Interviewer: The target is a putative metal-dependent protease of the PAD1/JAB1 superfamily, from Caldisphaera.

Target sequence: MKIVLGNLSIFLNLLLKFEEESAGLLIGSTKDDIIYPIIAMPVENVLKSRVEFLANPYDMVVGHMVAENYKLSVVSLYHTHPYGMPIPSNKDINGMKMWPIPWIIISRKGIRAWILKEDDKPIELELS

Starting nanobody, numbered sequentially: EVQLVESGGGLVQAGGSLRLSCVASGITLGNNLMAWYRQPPGNERDWVATIYRDFANYADSVKGRFTVSRDNAKNTLYLQMNSLEPEDTATYYCWDYRYLIWGQGTLVTVSS

Structure prediction before any mutation:
């Protein structure tokens, strides 16, 4: 499984301007195990925590409704670690158990993509 | 109309097993993210297991005892529950992320 960000990498890097973590959904398509995100849908921190917030079923339904208007799907989650590593935290791993679609983590050290195939062991995905 | 119908619940003694079914209509399950939740009597709804493509994840309380699977030919999601404990007593619900749809649930009661 591979993710092709294209121009979305520019938007995702701009999120590092914020001191707090930013999070959202990526909407796009999947073809031959390659994920093509096209639209970013930011999700505000109106719920309890950024990771638990992304795991909220309501936000996923809204993301799906938006994607259907473009004949696309929700293909990944993203969030920033403005001062950390682009590696899942323990909190991220708990969210990934509930939402085992790809997670993209953005930091000043890079953008890396992860998926949880087995409990507590995230696997890095190829990203370009 | 999208509909999910849970079945297979019942009364079982501790240490026993049950297999829950969730039959979908109006949608195709495919490789989409689906989950099982449960609501113990007088408590909030808790996450139990998620399946996405061939990947499955479980709450710590059920890991090793429960297995989620699906049969796309029957458009059905399953939860195999082994080594049941009284703490597993709950109404069990299946869920599809695309539609925020809950069925009526199926009650599982585990007696000591």
């Amino acid at each position: 499984m591979k993710i092709v960000l294209g121009n979305l990498s520019i938007f995702l890097n701009l999120l590092l301007k914020f001191e707090e973590e930013s999070a959202g959904l990526l909407i796009g398509s999947t073809k031959d195990d390659i994920i093509y995100p096209i639209i970013a849908m930011p999700v505000e921190n109106v719920l309890k925590s950024r990771v638990e917030f992304l795991a909220n079923p309501y936000d996923m339904v809204v993301g799906h409704m938006v994607a259907e208007n473009y004949k696309l799907s929700v293909v990944s989650l993203y969030h920033t670690h403005p001062y950390g590593m682009p590696i899942p935290s323990n909190k991220d791993i708990n969210g990934m158990k509930m939402w085992p679609i790809p997670w993209i983590i953005i930091s000043r050290k890079g953008i890396r993509a992860w998926i949880l195939k087995e409990d507590d062991k995230p696997i890095e995905l190829e990203l370009s | 109309e999208v509909q999910l119908v849970e079945s297979g619940g019942g009364l079982v003694q501790a240490g026993g097993s049950l297999r829950l079914s969730c039959v979908a209509s109006g949608i195709t399950l495919g490789n989409n993210l689906m989950a099982w939740y449960r609501q113990p009597p007088g408590n909030e709804r808790d996450w139990v297991a998620t399946i996405y493509r061939d990947f499955a994840n479980y709450a710590d309380s059920v890991k090793g005892r429960f297995t989620v699977s699906r049969d796309n030919a029957k458009n059905t999601l399953y939860l195999q529950m082994n080594s049941l404990e009284p703490e597993d007593t709950a109404t069990y619900y299946c869920w599809d992320y695309r539609y925020l749809i809950w069925g009526q649930g199926t009650l599982v009661t585990v007696s000591s």

Designer: All structures and binding effects here are computed predictions, not experimental measurements.

Interviewer: The first variant has N to D at position 32, N to F at 57 and Y to I at 97. N32 in CDR1 has no steady contact, N57 in CDR2 rests against target K97, and Y97 in CDR3 against target M60 and W99. Keep or toss?

Designer: Keep; predicted binding improves, making this the baseline. F57 reaches target K97, P100 and L116, I97 adds target H64, and D32 stays uninvolved. Binder Y37 and W102 meet target P57, while binder L100 leaves it and binder K63 loses a salt bridge. Broader nonpolar packing may explain the gain, but no edit is isolated.

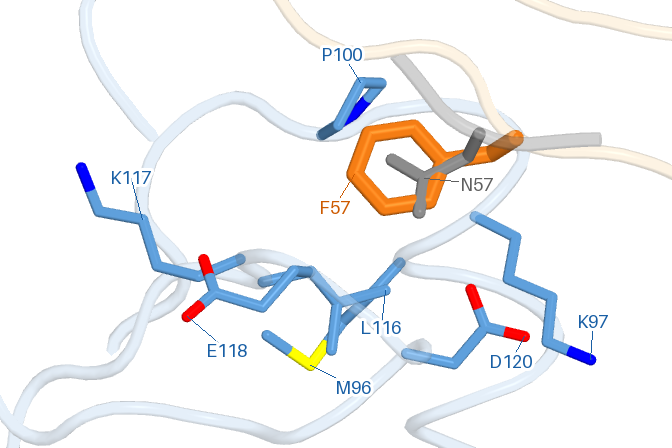
N to F at position 57 near target K97, P100 and L116, with the old side chain gray, the new one orange and target residues blue. Throughout, dashed lines are the polar contacts of just the one model drawn; the description keeps to bonds found in a majority of the models.

Interviewer: Next come Y to G at position 52 and I to R at 97. Y52 in CDR2 covers target P100 and I101; I97 touches target M60, H64 and W99. Would binding get stronger?

Designer: No, it is predicted to weaken greatly, with no reliable pose. Glycine removes a ring and arginine brings charge to a largely nonpolar patch; either could be responsible.

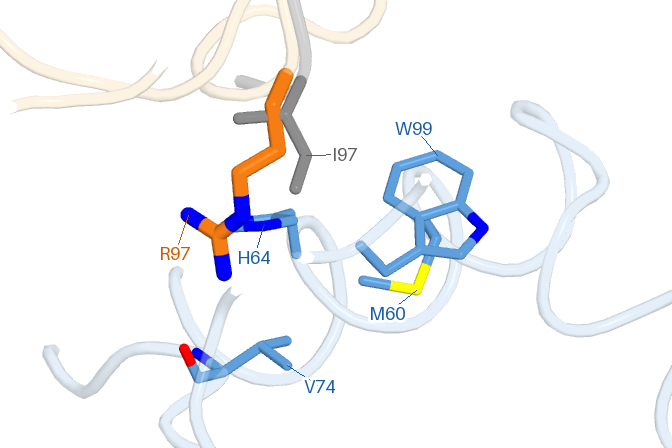
I to R at position 97, overlaid on the baseline pose, near target M60, H64 and W99.

Interviewer: Take F to D at position 57 and W to Y at 95. F57 contacts target K97, P100 and L116, and W95 in CDR3 contacts target P57, V61 and W99. Do we lose affinity?

Designer: Yes, predicted affinity falls sharply, and the placement becomes uncertain. Both edits shrink a hydrophobic surface, which plausibly costs packing.

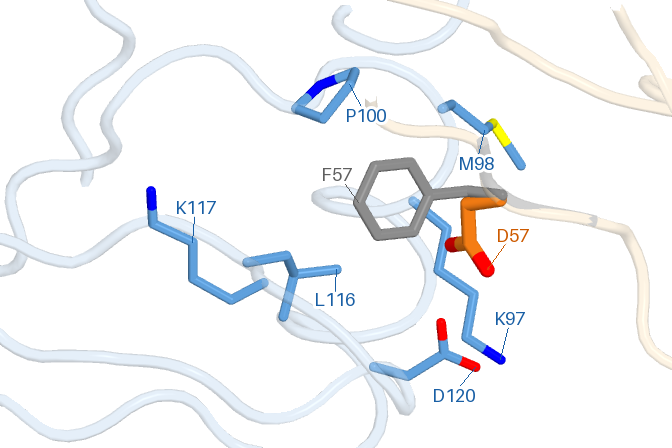
F to D at position 57, overlaid on the baseline pose, near target K97, P100 and L116.

Interviewer: Now L to W at position 33, T to N at 50 and Y to D at 52. L33 in CDR1 touches target W99 and P100. T50 in CDR2 hydrogen-bonds to the backbone of target M98 and sits against M98 and P100, while Y52 covers target P100 and I101. Does this variant bind more tightly than the baseline?

Designer: No, far less tightly in the prediction, without a dependable pose. All three positions surround target P100, so crowding, a disturbed hydrogen bond or buried charge could each contribute.

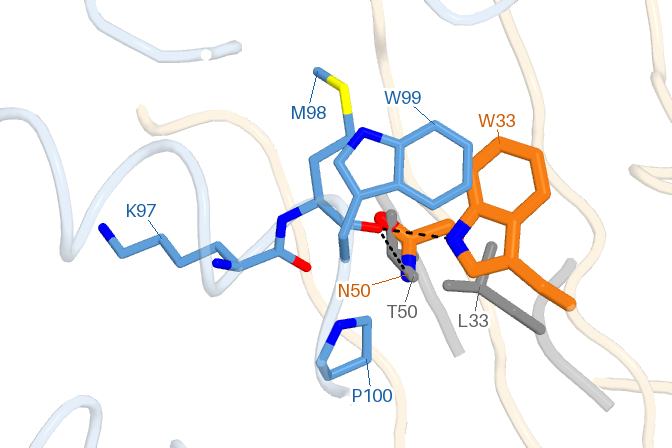
L to W at position 33 and T to N at 50, near target M98, W99 and P100.

Interviewer: Consider I to N at position 97 alone, where isoleucine touches target M60, H64 and W99. Is this variant predicted to bind more strongly?

Designer: No, it appears to bind more weakly. N97 hydrogen-bonds to target H64 through both backbone and side chain and keeps target W99, but loses M60. Binder L100 gains target H64, while binder W95 loses target W99. The hydrogen bonds apparently don't repay the lost nonpolar packing.

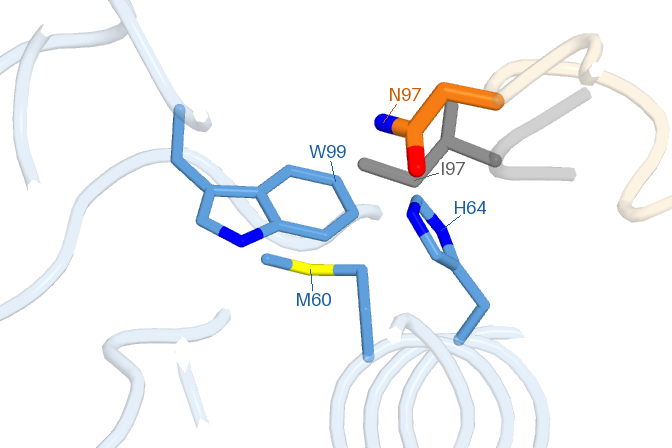
I to N at position 97, near target M60, H64 and W99.

Interviewer: How does F to L at position 57 change binding? The ring lies against target K97, P100 and L116.

Designer: It severely erodes predicted binding, leaving no trustworthy pose. This edit stands alone, so hydrophobicity by itself seems insufficient here. A flat ring probably fits this surface better than branched leucine.

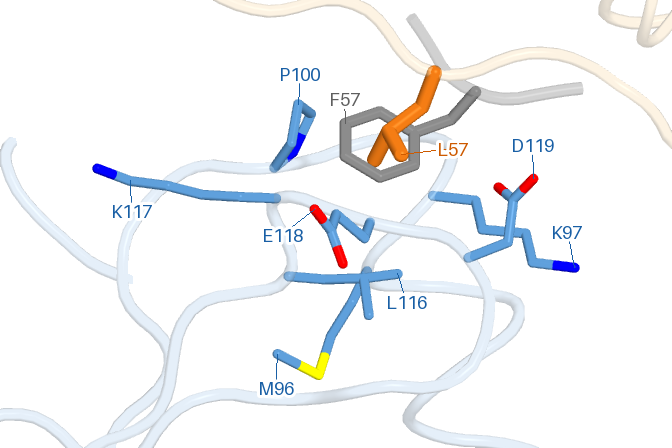
F to L at position 57, near target K97, P100 and L116.

Interviewer: Then L to P at position 33, R to K at 53 and F to M at 57. L33 touches target W99 and P100, R53 in CDR2 grazes target M1 and D33, and F57 meets target K97, P100 and L116. Keep or toss?

Designer: Toss; predicted binding is much worse, and no pose is convincing. Losing the ring may hurt again, though proline could also distort the binder's backbone.

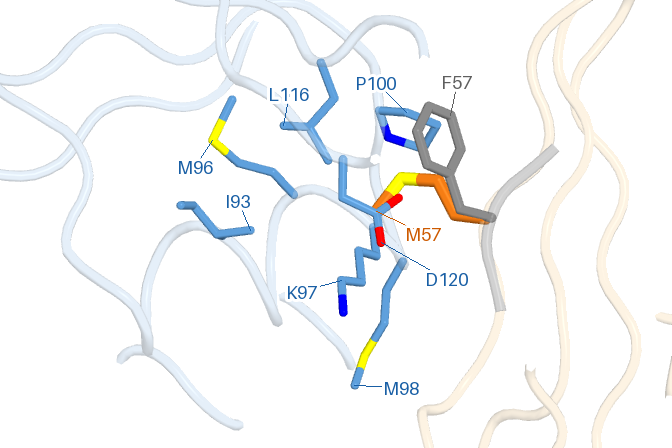
F to M at position 57, overlaid on the baseline pose, near target K97, P100 and L116.

Interviewer: Suppose the binder carries F to R at position 55 and Y to T at 99. F55 in CDR2 leans on target K117, and Y99 in CDR3 brushes target V61. Would binding get stronger?

Designer: Yes, it is expected to, and this becomes the baseline. R55 hydrogen-bonds to the backbone of target P100 and L116, while T99 still just brushes target V61. Binder W95 gains target M60, and binder L100 gains target M65. The hydrogen bonds may help, but the two edits share the credit.

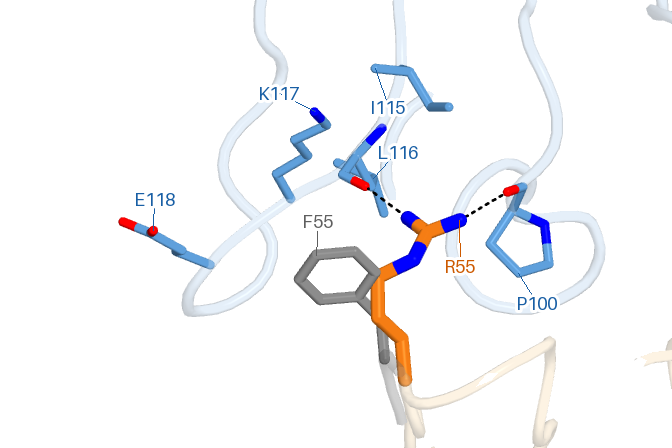
F to R at position 55, near target P100, L116 and K117.

Interviewer: What about T to I at position 50, R to K at 55 and F to K at 57? T50 bonds to the target's backbone at M98, R55 does so at P100 and L116, and F57 contacts target K97, P100 and L116. Do we lose affinity?

Designer: Yes, predicted affinity drops steeply, with no settled pose. Isoleucine lacks threonine's hydroxyl, and K57 would replace the ring with a positive charge beside target K97. These are suspects only, since three edits come together.

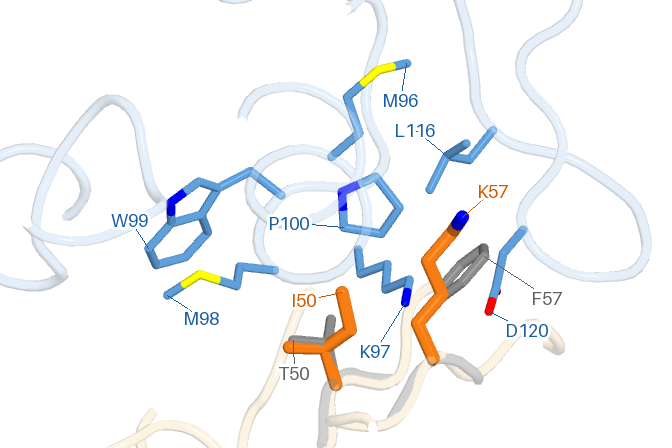
F to K at position 57 and T to I at 50, overlaid on the baseline pose, near target K97, M98 and P100.

Interviewer: Try L to V at position 33 and T to S at 50. L33 touches target W99; T50 contacts target P100 and bonds to the backbone of M98. Is binding tighter than the baseline's?

Designer: No, about as tight in the prediction, so the baseline stays. V33 touches target W99 and P100, and S50 preserves threonine's contacts. Binder R55 loses its bond to target P100 but gains contact with target I115. Retaining a hydrophobe and a hydroxyl probably suffices.

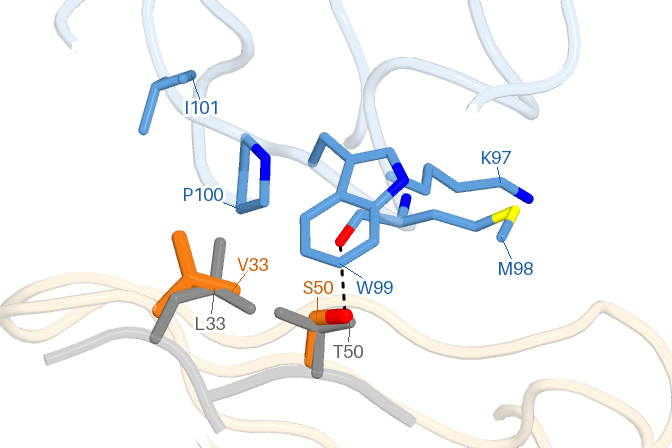
T to S at position 50 and L to V at 33, near target M98, W99 and P100.

Interviewer: Next are Y to I at position 52 and I to F at 97. Y52 covers target P100 and I101, and I97 now touches target M60 and H64. Is this variant predicted to bind more strongly?

Designer: No, it appears far weaker, and its pose is unreliable. The starting design accommodates a ring at 97, and every variant replacing Y52 fares badly. That casts suspicion on losing Y52, though that edit never occurs alone.

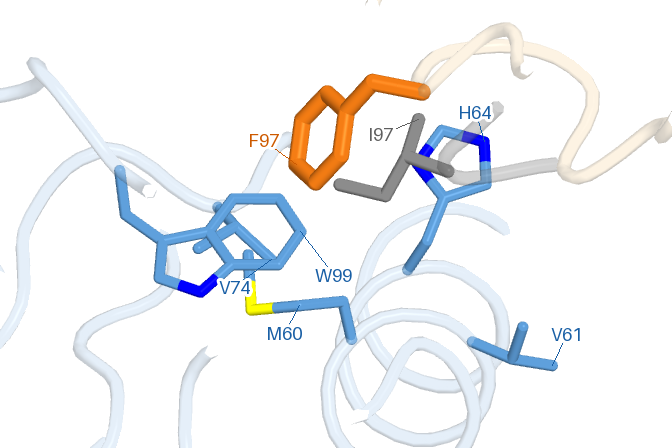
I to F at position 97, near target M60, H64 and W99.

Interviewer: How does R to Y at position 98 change binding? This CDR3 arginine rests on target H64.

Designer: It boosts predicted binding and gives a new baseline. Y98 also rests on target H64, while binder I97 loses target M60. The contacts don't explain the gain, though a neutral aromatic ring may suit histidine better than arginine does.

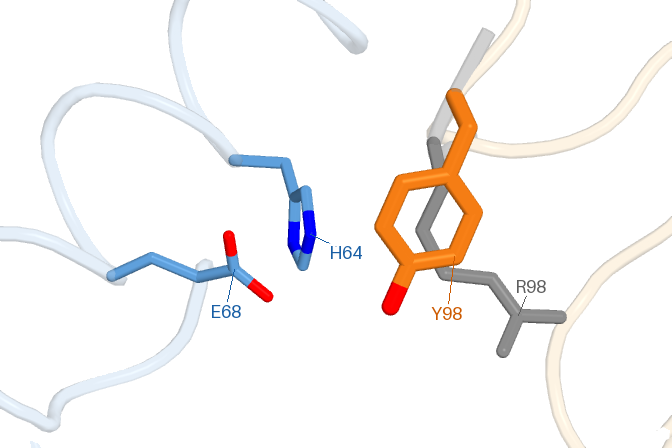
R to Y at position 98, near target H64 and E68.

Interviewer: Now Y to Q at position 58 and T to A at 99. Binder Y58 in CDR2 grazes target K97, and T99 grazes target V61. Keep or toss?

Designer: Toss; predicted binding worsens. Both replacements keep those faint contacts. Binder R55 gains target I115, and binder L100 loses target M65. The cost may be indirect, perhaps through loop shape.

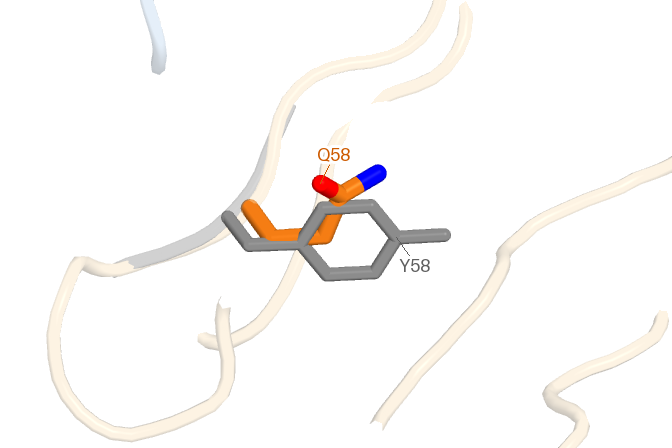
Y to Q at position 58, with no target residue close enough to draw.

Interviewer: A56 in CDR2 has no lasting target contact. With A to K at position 56, would binding get stronger?

Designer: No, predicted binding stays about the same, and we keep alanine. K56 only skims target E118, probably too loosely for the opposite charges to matter.

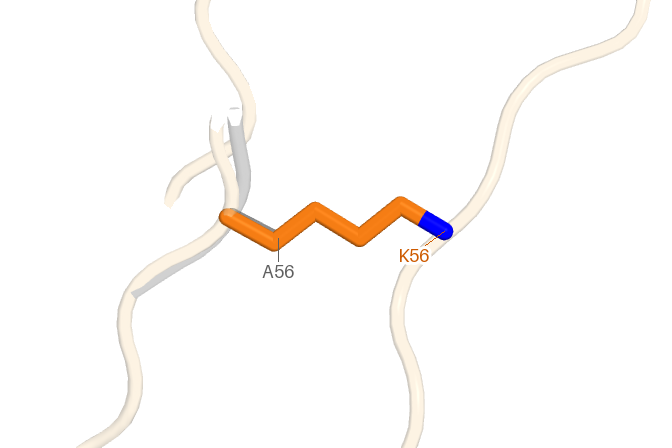
A to K at position 56, with no target residue near enough to show.

Interviewer: R55 bonds to the backbone of target P100 and L116 and lies against target E118. With R to H at position 55, do we lose affinity?

Designer: No, predicted affinity is roughly kept, and the baseline is unchanged. H55 merely brushes target E118, so arginine's hydrogen bonds seem dispensable. The earlier gain may owe more to removing F55 or to the edit at 99.

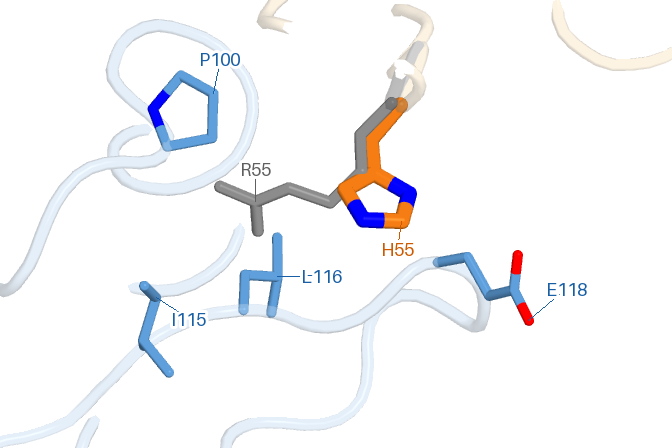
R to H at position 55, near target P100, L116 and E118.

Interviewer: G30 in CDR1 makes no steady contact. Is the variant with G to S at position 30 predicted to bind more strongly?

Designer: No, it appears comparable, so glycine stays. Serine makes no steady contact either, presumably lying outside the interface.

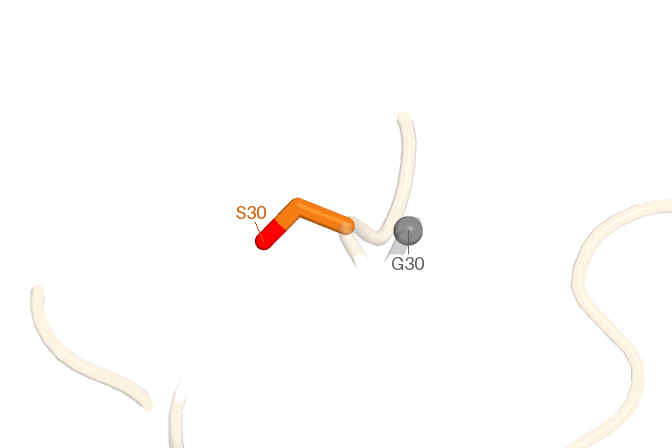
G to S at position 30, with no target residue within drawing range.

Interviewer: Which design is best overall?

Designer: The baseline carrying D32, R55, F57, I97, Y98 and T99. It is predicted to bind far better than the start, with a confidently modelled interface.

Final sequence: EVQLVESGGGLVQAGGSLRLSCVASGITLGNDLMAWYRQPPGNERDWVATIYRDRAFYADSVKGRFTVSRDNAKNTLYLQMNSLEPEDTATYYCWDIYTLIWGQGTLVTVSS

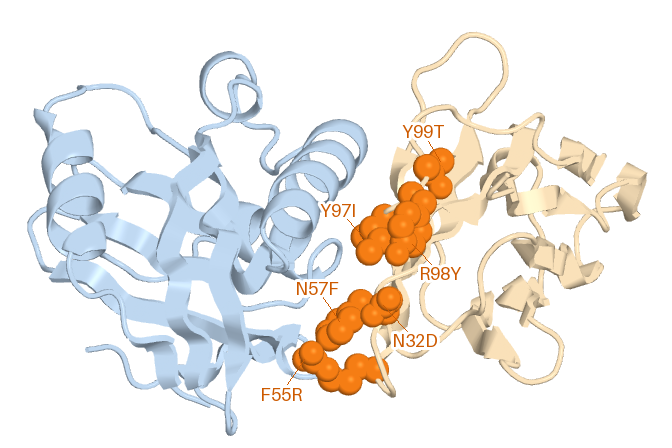
The final complex, with the target pale blue, the binder pale orange and side chains differing from the start as orange spheres.

Interviewer: What does this target want from a binder?

Designer: The predictions favor close packing around the target's K97 to I101 stretch. On the binder, that means phenylalanine at 57, probably tyrosine at 52, a modest hydrophobe at 33 and a small hydroxyl side chain at 50 for the backbone of target M98. Framework W47 adds packing, and D60 forms a salt bridge with target K97.

Against the target's helical surface from P57 to M65, they favor binder W95 and L100, with isoleucine at 97 and tyrosine at 98 meeting target H64. Binder positions 30 and 56 tolerate the edits tried, and 55 takes arginine or histidine. The predictions discourage giving up the ring at 57, replacing Y52, or trading nonpolar packing at 97 for hydrogen bonds.